Engineer: The binder covers a patch of aromatic side chains and a neighbouring helix on an SRPBCC domain-containing protein from Arthrobacter.

The target sequence is: MSQAPDAFGELTRDGDAVDVRLTMNYDVAAENLWQAITTASHLASWFATVEGELTEGGRCHVVFNEDNPEQRINGTIEECVTAQRLVLGWEMESHPDSTVIAELSDAGSPGSGPGTTLVLEHLRMRDDTAAAYAAGWQAYLEALEGHLAGRTDIKDRWETRWQALLPVYLHSVSELQH

The starting minibinder, 69 residues long, is: MSEFREFLREVLRILNELYYKENGLEFEFDEEIAEDIIDELEEKLPKVGPMHSAFYIADKAREYIDKRR

This is the structural model for those sequences.
């Protein structure tokens, strides 16, 4: 009996918090994937409006809802190694800070063409929000695949994926050990 | 009855069942309180960013629990 087999995020208890980890492979070179996750025009296609500098020591703002731009994530770029690693402080007013890590590694081969593995981690999530974040990140990583393939309606499908994934991840969190 | 409302009802029910299960309580879903919370979620969630929705849903589930008394 299948239990939504395409939910691939891993949730792990970390003290009173939860860490989220997702691994996904993309059929592009690391430099191309890097451009898609660090360039504002690319990010706007599959993710959100990102303003500011995505360089080490820089600050940025992530706006998901253009009708309410004050409702945003403030990002501090803690590490930025081109085509390899991005570490972002994920800061929201009135909520504890958390950390997002994106790490790229080569998965290409002469016989199958370019390929890159992305490992996305979101560390120190409030436990009652971790399931929704895992579902959201998986839906965004799937949207990124569509963006890289040249599709143009990919953000319209995010909500359907998030709604399908959230119940699965809620049950996953409930099974975590303290 | 929209698919979005059905989704919100499912999420709220799961969150409340998990809360009461963890506290060793039996919990019957109060339809009247739930409908009010779902109305608020349905109106609010399209207006907030996806990553903010997580906090709003969690807070509204807690409000449901508090109102159940």
């Amino acid at each position: 009996m299948s239990q939504a087999p395409d939910a691939f995020g891993e949730l792990t208890r970390d003290g009173d918090a939860v860490d989220v980890r997702l691994t996904m492979n993309y059929d592009v070179a690391a430099e191309n994937l890097w451009q898609a996750i660090t360039t504002a025009s690319h990010l706007a296609s599959w993710f959100a409006t990102v303003e500011g500098e995505l360089t080490e020591g820089g600050r940025c703002h992530v706006v998901f809802n253009e009708d309410n731009p004050e409702q945003r994530i403030n990002g501090t770029i803690e590490e930025c190694v081109t085509a390899q690693r991005l570490v972002l402080g994920w800061e929201m007013e009135s909520h504890p800070d958390s950390t997002v890590i994106a790490e790229l590694s080569d998965a290409g081969s002469p016989g199958s063409g370019p390929g890159t593995t992305l490992v996305l981690e979101h560390l120190r999530m409030r436990d009652d929000t971790a399931a929704a974040y895992a579902a959201g990140w998986q839906a965004y990583l799937e949207a990124l695949e569509g963006h890289l393939a040249g599709r143009t309606d990919i953000k319209d499908r995010w909500e359907t994926r998030w709604q399908a994934l959230l119940p699965v991840y809620l049950h996953s969190v409930s099974e975590l050990q303290h | 009855m929209s698919e979005f409302r059905e989704f919100l009802r499912e999420v709220l029910r799961i969150l409340n069942e998990l809360y009461y299960k963890e506290n060793g309580l039996e919990f019957e879903f109060d339809e009247e309180i739930a409908e009010d919370i779902i109305d608020e979620l349905e109106e609010k969630l399209p207006k907030v960013g996806p990553m903010h929705s997580a906090f709003y849903i969690a807070d509204k589930a807690r409000e449901y629990i508090d109102k159940r008394r």

How do they fit together?

Analyst: The binder's first helix lies along the target helix bearing Trp162, Leu166 and Leu170. The binder's third helix and the loop before it meet the target around Phe64, Trp90 and Tyr133. All structures and binding effects here are computed predictions, not experimental findings.

Engineer: Is the L15F mutant worth pursuing for binding?

Analyst: Yes, it is predicted to bind better, and it becomes the parent, the design that further mutations build on. In the binder's first helix, Phe15 rests against target Leu170 just as leucine does, while binder Ala54 loses contact with target Thr129. The broader ring may cover Leu170 more fully, though the contacts alone don't explain the gain.

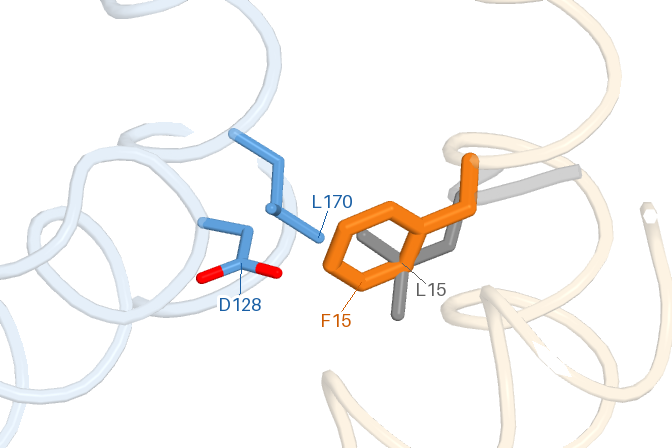
L15F with target Asp128 and Leu170, showing the old side chain in gray, the new one in orange and target residues in blue. In every panel, a dashed line is a polar contact in that particular model; the text goes by what most predictions agree on, which may be fewer bonds.

Engineer: Does M51F raise, lower or preserve binding?

Analyst: It raises predicted binding, so the parent is now L15F+M51F. Met51, in the binder's loop, sits among target Phe64, Trp90, Tyr133, Trp137 and Tyr140. Phenylalanine keeps those neighbours and adds target Ile73 and Met92, though the backbone hydrogen bond to Tyr133 goes. Nearby, binder Ala54 regains target Thr129, and binder His52 loses Ile73. A rigid ring plausibly fills this aromatic pocket better than a slender, flexible methionine.

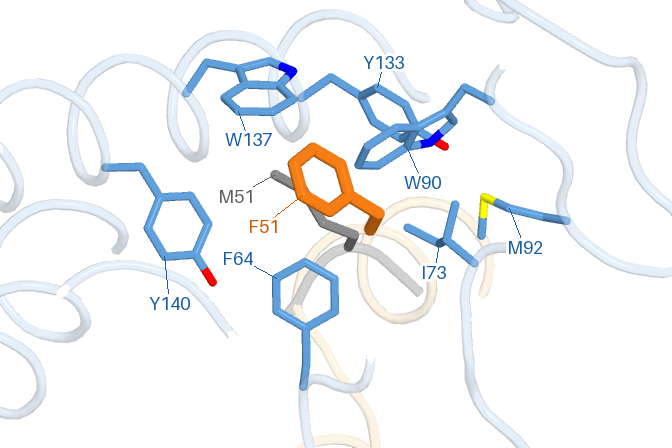
M51F among target Phe64, Ile73, Trp90, Met92, Tyr133, Trp137 and Tyr140.

Engineer: Briefly: H52F and binding?

Analyst: It impairs modelled binding, so the parent stays. His52, at the start of the binder's third helix, touches target Gln71 and Met92. Phenylalanine keeps both and adds target Arg72, but binder Phe51 loses target Ile73 and Met92. The larger ring may disturb its neighbour's fit, and it lacks histidine's ability to hydrogen-bond at the pocket's rim.

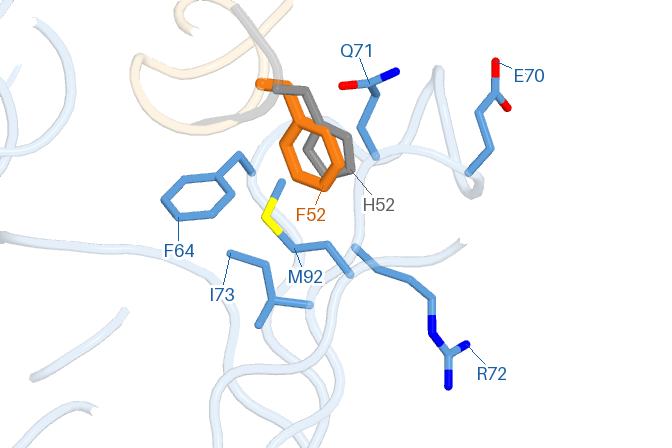
H52F with target Gln71, Arg72, Ile73 and Met92.

Engineer: True or false: K47L strengthens binding to the target.

Analyst: False; predicted binding is essentially unchanged, and the parent keeps Lys47. This residue ends the binder's second helix and hydrogen-bonds to target Asn65 and Asn68 through its backbone. Leucine does the same, which probably explains the tolerance. Binder Phe51 loses target Met92 at no evident cost.

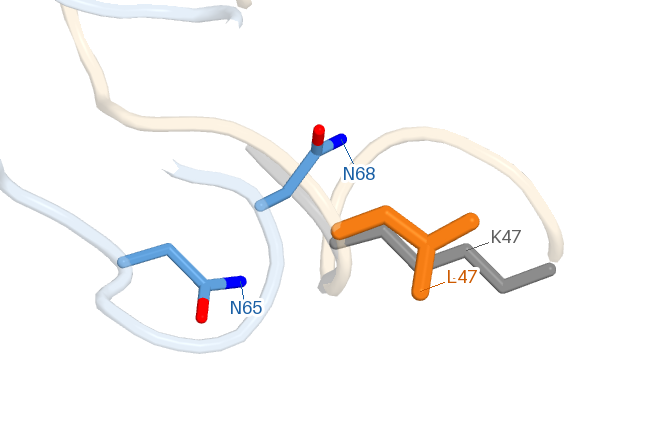
K47L beside target Asn65 and Asn68.

Engineer: What is your verdict on G49L: a help, a hindrance or neither?

Analyst: A hindrance in the prediction, so it is dropped. Gly49 in the binder's loop only grazes target Phe64, whereas leucine presses against Phe64, Asn65 and Gln71. Binder Phe51 loses target Met92, but that also happens harmlessly with K47L. More likely, a bulky side chain crowds the loop despite adding contacts.

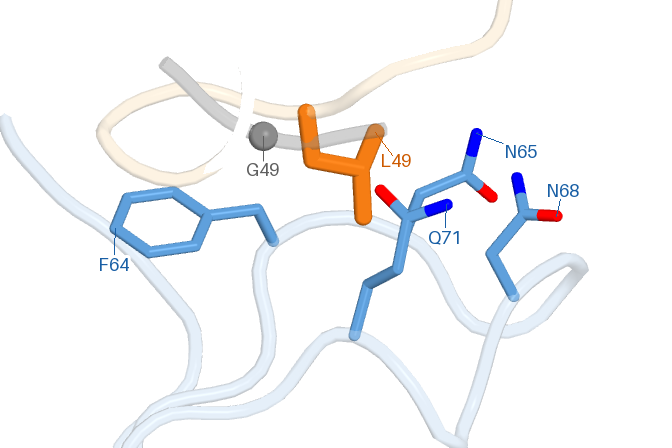
G49L with target Phe64, Asn65, Asn68 and Gln71.

Engineer: If the I14L mutant were made, would it lose grip on the target?

Analyst: No, its grip is expected to stay about the same. From the binder's first helix, either side chain lies against target Pro167, Leu170 and His171. Both are hydrophobic and equal in size, and this surface seems indifferent to where they branch. The parent keeps Ile14.

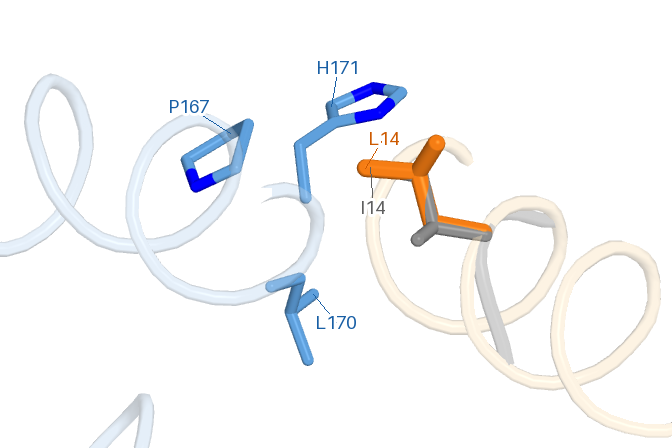
I14L against target Pro167, Leu170 and His171.

Engineer: Is K47S worth pursuing?

Analyst: Not for binding, which is predicted to be about the same, so Lys47 stays in the binder. Serine keeps the backbone hydrogen bonds to target Asn65 and Asn68. With charged, hydrophobic and small polar residues faring alike, the main chain appears to do the work here.

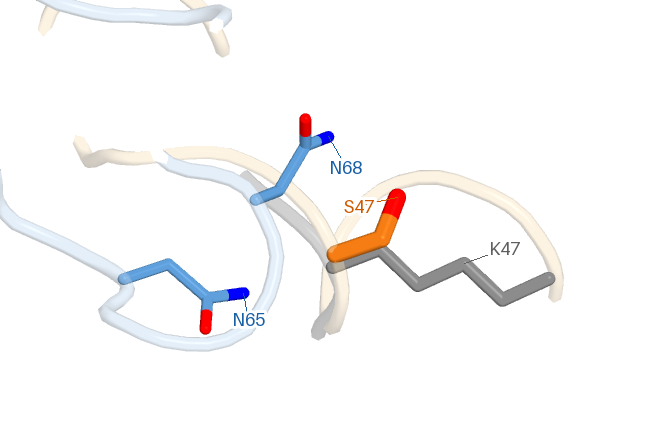
K47S beside target Asn65 and Asn68.

Engineer: Tell me whether Y56F raises, lowers or preserves binding.

Analyst: It preserves computed binding and is not carried forward. Neither ring at this position in the binder's third helix makes lasting contact with the target, so the hydroxyl probably has little to contribute. Farther away, binder Phe4 loses target Gln163 without apparent effect.

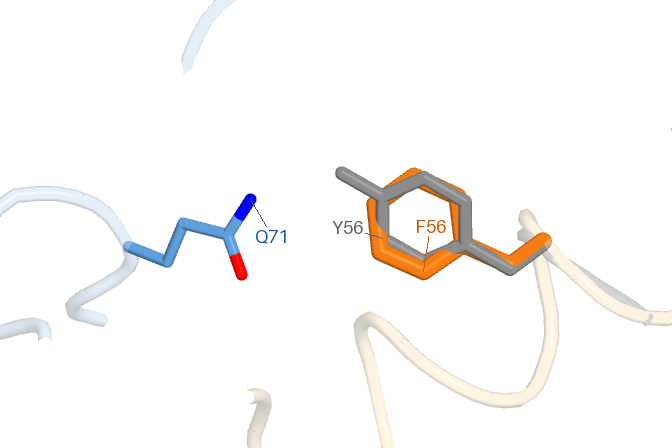
Y56F shown with target Gln71.

Engineer: In short, V48T and binding?

Analyst: No real effect is predicted, and the parent keeps Val48. Threonine has nearly valine's shape, with a hydroxyl replacing a methyl, and both lean from the binder's loop onto target Gln71. That polar neighbour seems to accept either. The contact between binder Phe51 and target Met92 again drops out.

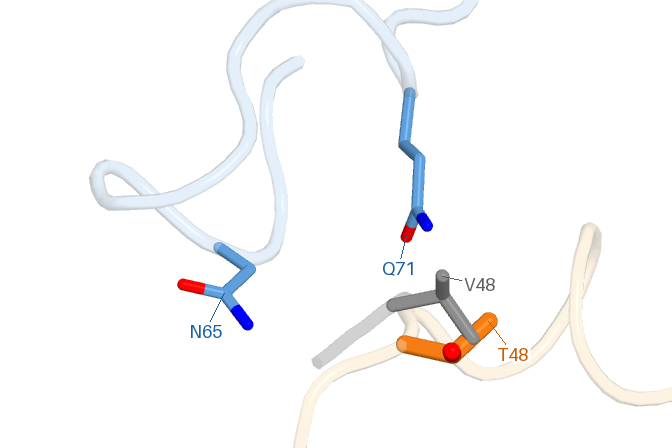
V48T with target Asn65 and Gln71.

Engineer: True or false: E22R+F51M strengthens binding.

Analyst: False; predicted binding gets weaker, and neither mutation is kept. Glu22 in the binder's first helix has no stable target partner, and arginine only brushes target Asp127. Binder Met51 recovers the backbone hydrogen bond to target Tyr133 but gives up Ile73 and Met92, while binder Pro50 loses target Tyr140. The earlier M51F result suggests that removing the ring is costly, though the arginine's own effect is not isolated.

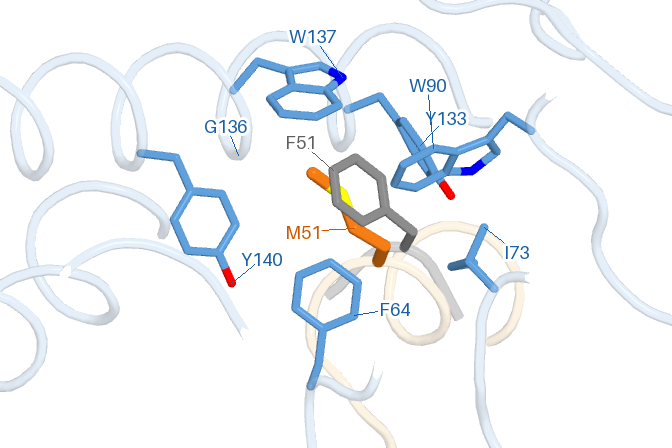
The F51M mutation among target Phe64, Ile73, Trp90, Tyr133, Trp137 and Tyr140.

Engineer: Your verdict on F51M+H52Y: a help, a hindrance or neither?

Analyst: A large hindrance, as modelled, so the parent remains L15F+M51F. Binder Met51 loses target Ile73 and Met92 and picks up Gly136, this time with no hydrogen bond to Tyr133. Binder Tyr52 touches target Gln71 and Met92, as histidine does. A less well filled pocket and a larger ring at its rim may compound each other, consistent with H52F, but this pair cannot apportion the loss.

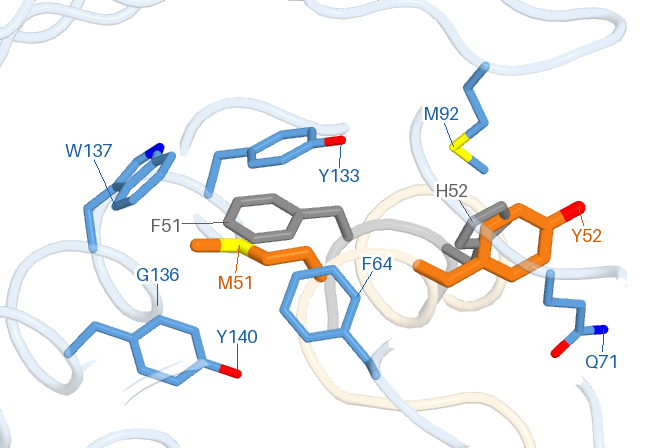
F51M+H52Y with target Phe64, Gln71, Met92, Tyr133, Gly136, Trp137 and Tyr140.

Engineer: Would the L18N+G49A mutant lose grip on the target?

Analyst: No, its grip is predicted to tighten, and both mutations join the parent. In the binder's first helix, Asn18 keeps leucine's contact with target Ser174 and adds a hydrogen bond to the backbone of target Leu170. In the loop, where glycine scarcely reaches target Phe64, Ala49 settles against Phe64 and Gln71, and its backbone hydrogen-bonds to Gln71. Binder Phe51 loses target Met92. An amide may suit the polar end of the target helix, and a methyl may fit where Leu49 seems too big, but neither mutation can be credited alone.

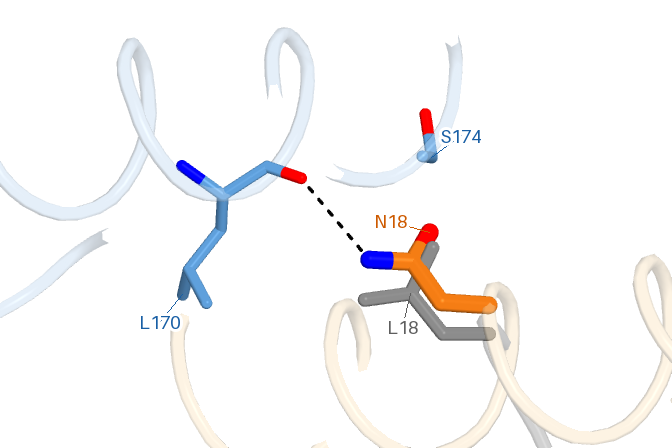
The L18N mutation beside target Leu170 and Ser174.

Engineer: Is F51D worth pursuing for binding?

Analyst: No, it is predicted to bind far worse, and the parent keeps Phe51. That ring nestles among target Phe64, Trp90, Tyr133, Trp137 and Tyr140. With aspartate, the binder cannot be placed reliably, so there are no new contacts to describe. Presumably the short carboxylate leaves the pocket unfilled, and burying its charge would mean shedding water with little in return.

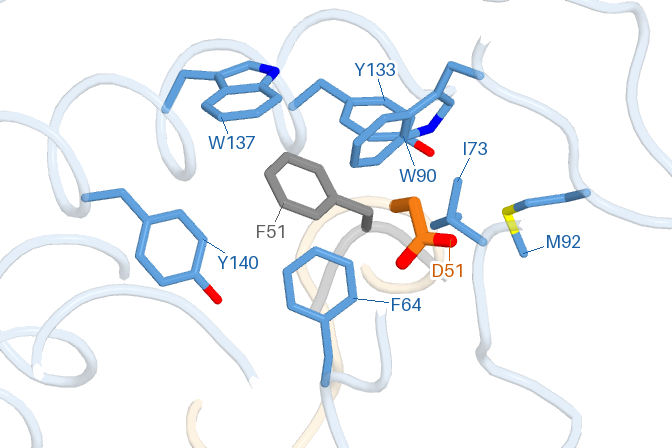
F51D with target Phe64, Trp90, Tyr133, Trp137 and Tyr140.

Engineer: Does A58K raise, lower or preserve binding?

Analyst: It preserves predicted binding, so Ala58 stays in the binder's third helix. Alanine touches target Asp128; lysine also reaches Thr129 but brings its positive charge near target Arg126. The salt bridges from binder Asp59 to Arg126 and from binder Arg62 to Asp128 both disappear. Either the gains offset the losses, or these bridges contribute little.

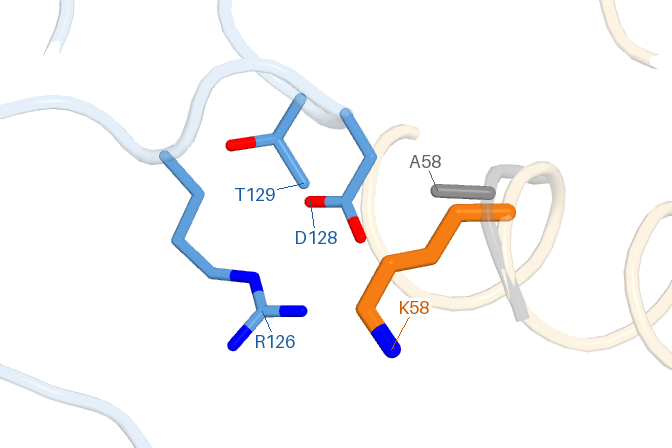
A58K with target Arg126, Asp128 and Thr129.

Engineer: Briefly: E22K and binding?

Analyst: Essentially no effect is expected, and the parent stands. In this parent, binder Glu22 lies against target Gln177. Lysine instead skims target Asp127, and the bridge from binder Arg62 to target Asp128 is lost. Tolerating a charge reversal suggests that this position is peripheral.

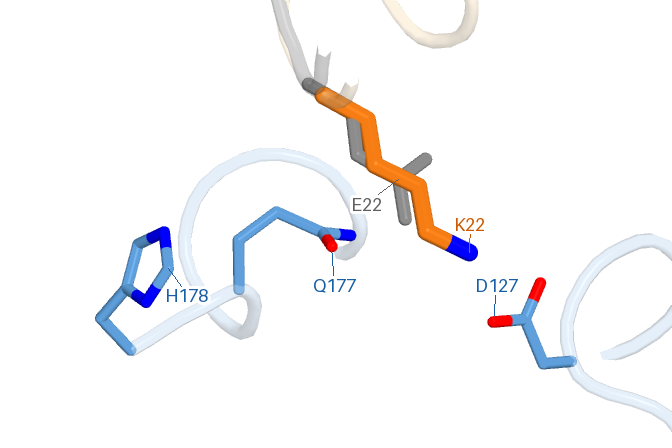
E22K with target Asp127, Gln177 and His178.

Engineer: Which design comes out best overall?

Analyst: L15F+L18N+G49A+M51F, which is predicted to bind far better than the starting design and has a confidently modelled interface.

Its sequence is: MSEFREFLREVLRIFNENYYKENGLEFEFDEEIAEDIIDELEEKLPKVAPFHSAFYIADKAREYIDKRR

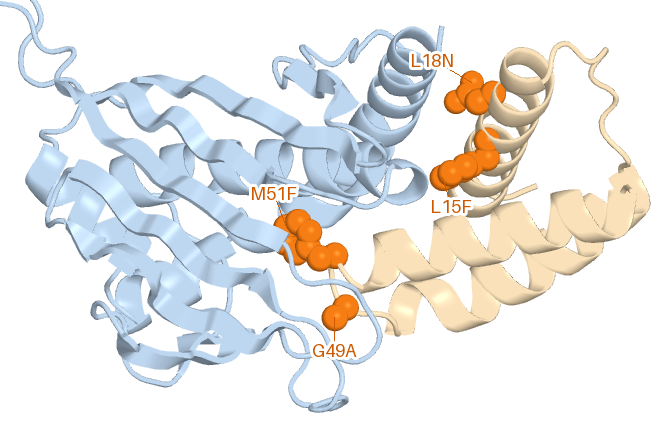
The whole final complex, with the target in pale blue, the binder in pale orange and the side chains that differ from the start as orange spheres.

Engineer: What does this target want from a binder?

Analyst: The predictions favor an aromatic anchor at binder position 51, in the pocket lined by target Phe64, Trp90, Tyr133, Trp137 and Tyr140, where phenylalanine beats methionine. Beside it they favor binder His52, which in the final model hydrogen-bonds to the backbone of target Gln71 and Arg72. Along the target helix they favor binder Phe15 against target Leu170. They also favor small Ala49 and polar Asn18 in the binder, taken as a pair. Binder Phe7, Val11, Pro50 and Phe55 supply further hydrophobic contact, though no mutant tests them.

The substitutions tried singly at binder positions 14, 22, 47, 48, 56 and 58 leave predicted binding about the same. What the predictions disfavor clusters around the pocket: a bulky leucine at binder position 49, a larger ring in place of His52 and, especially, a negative charge at 51.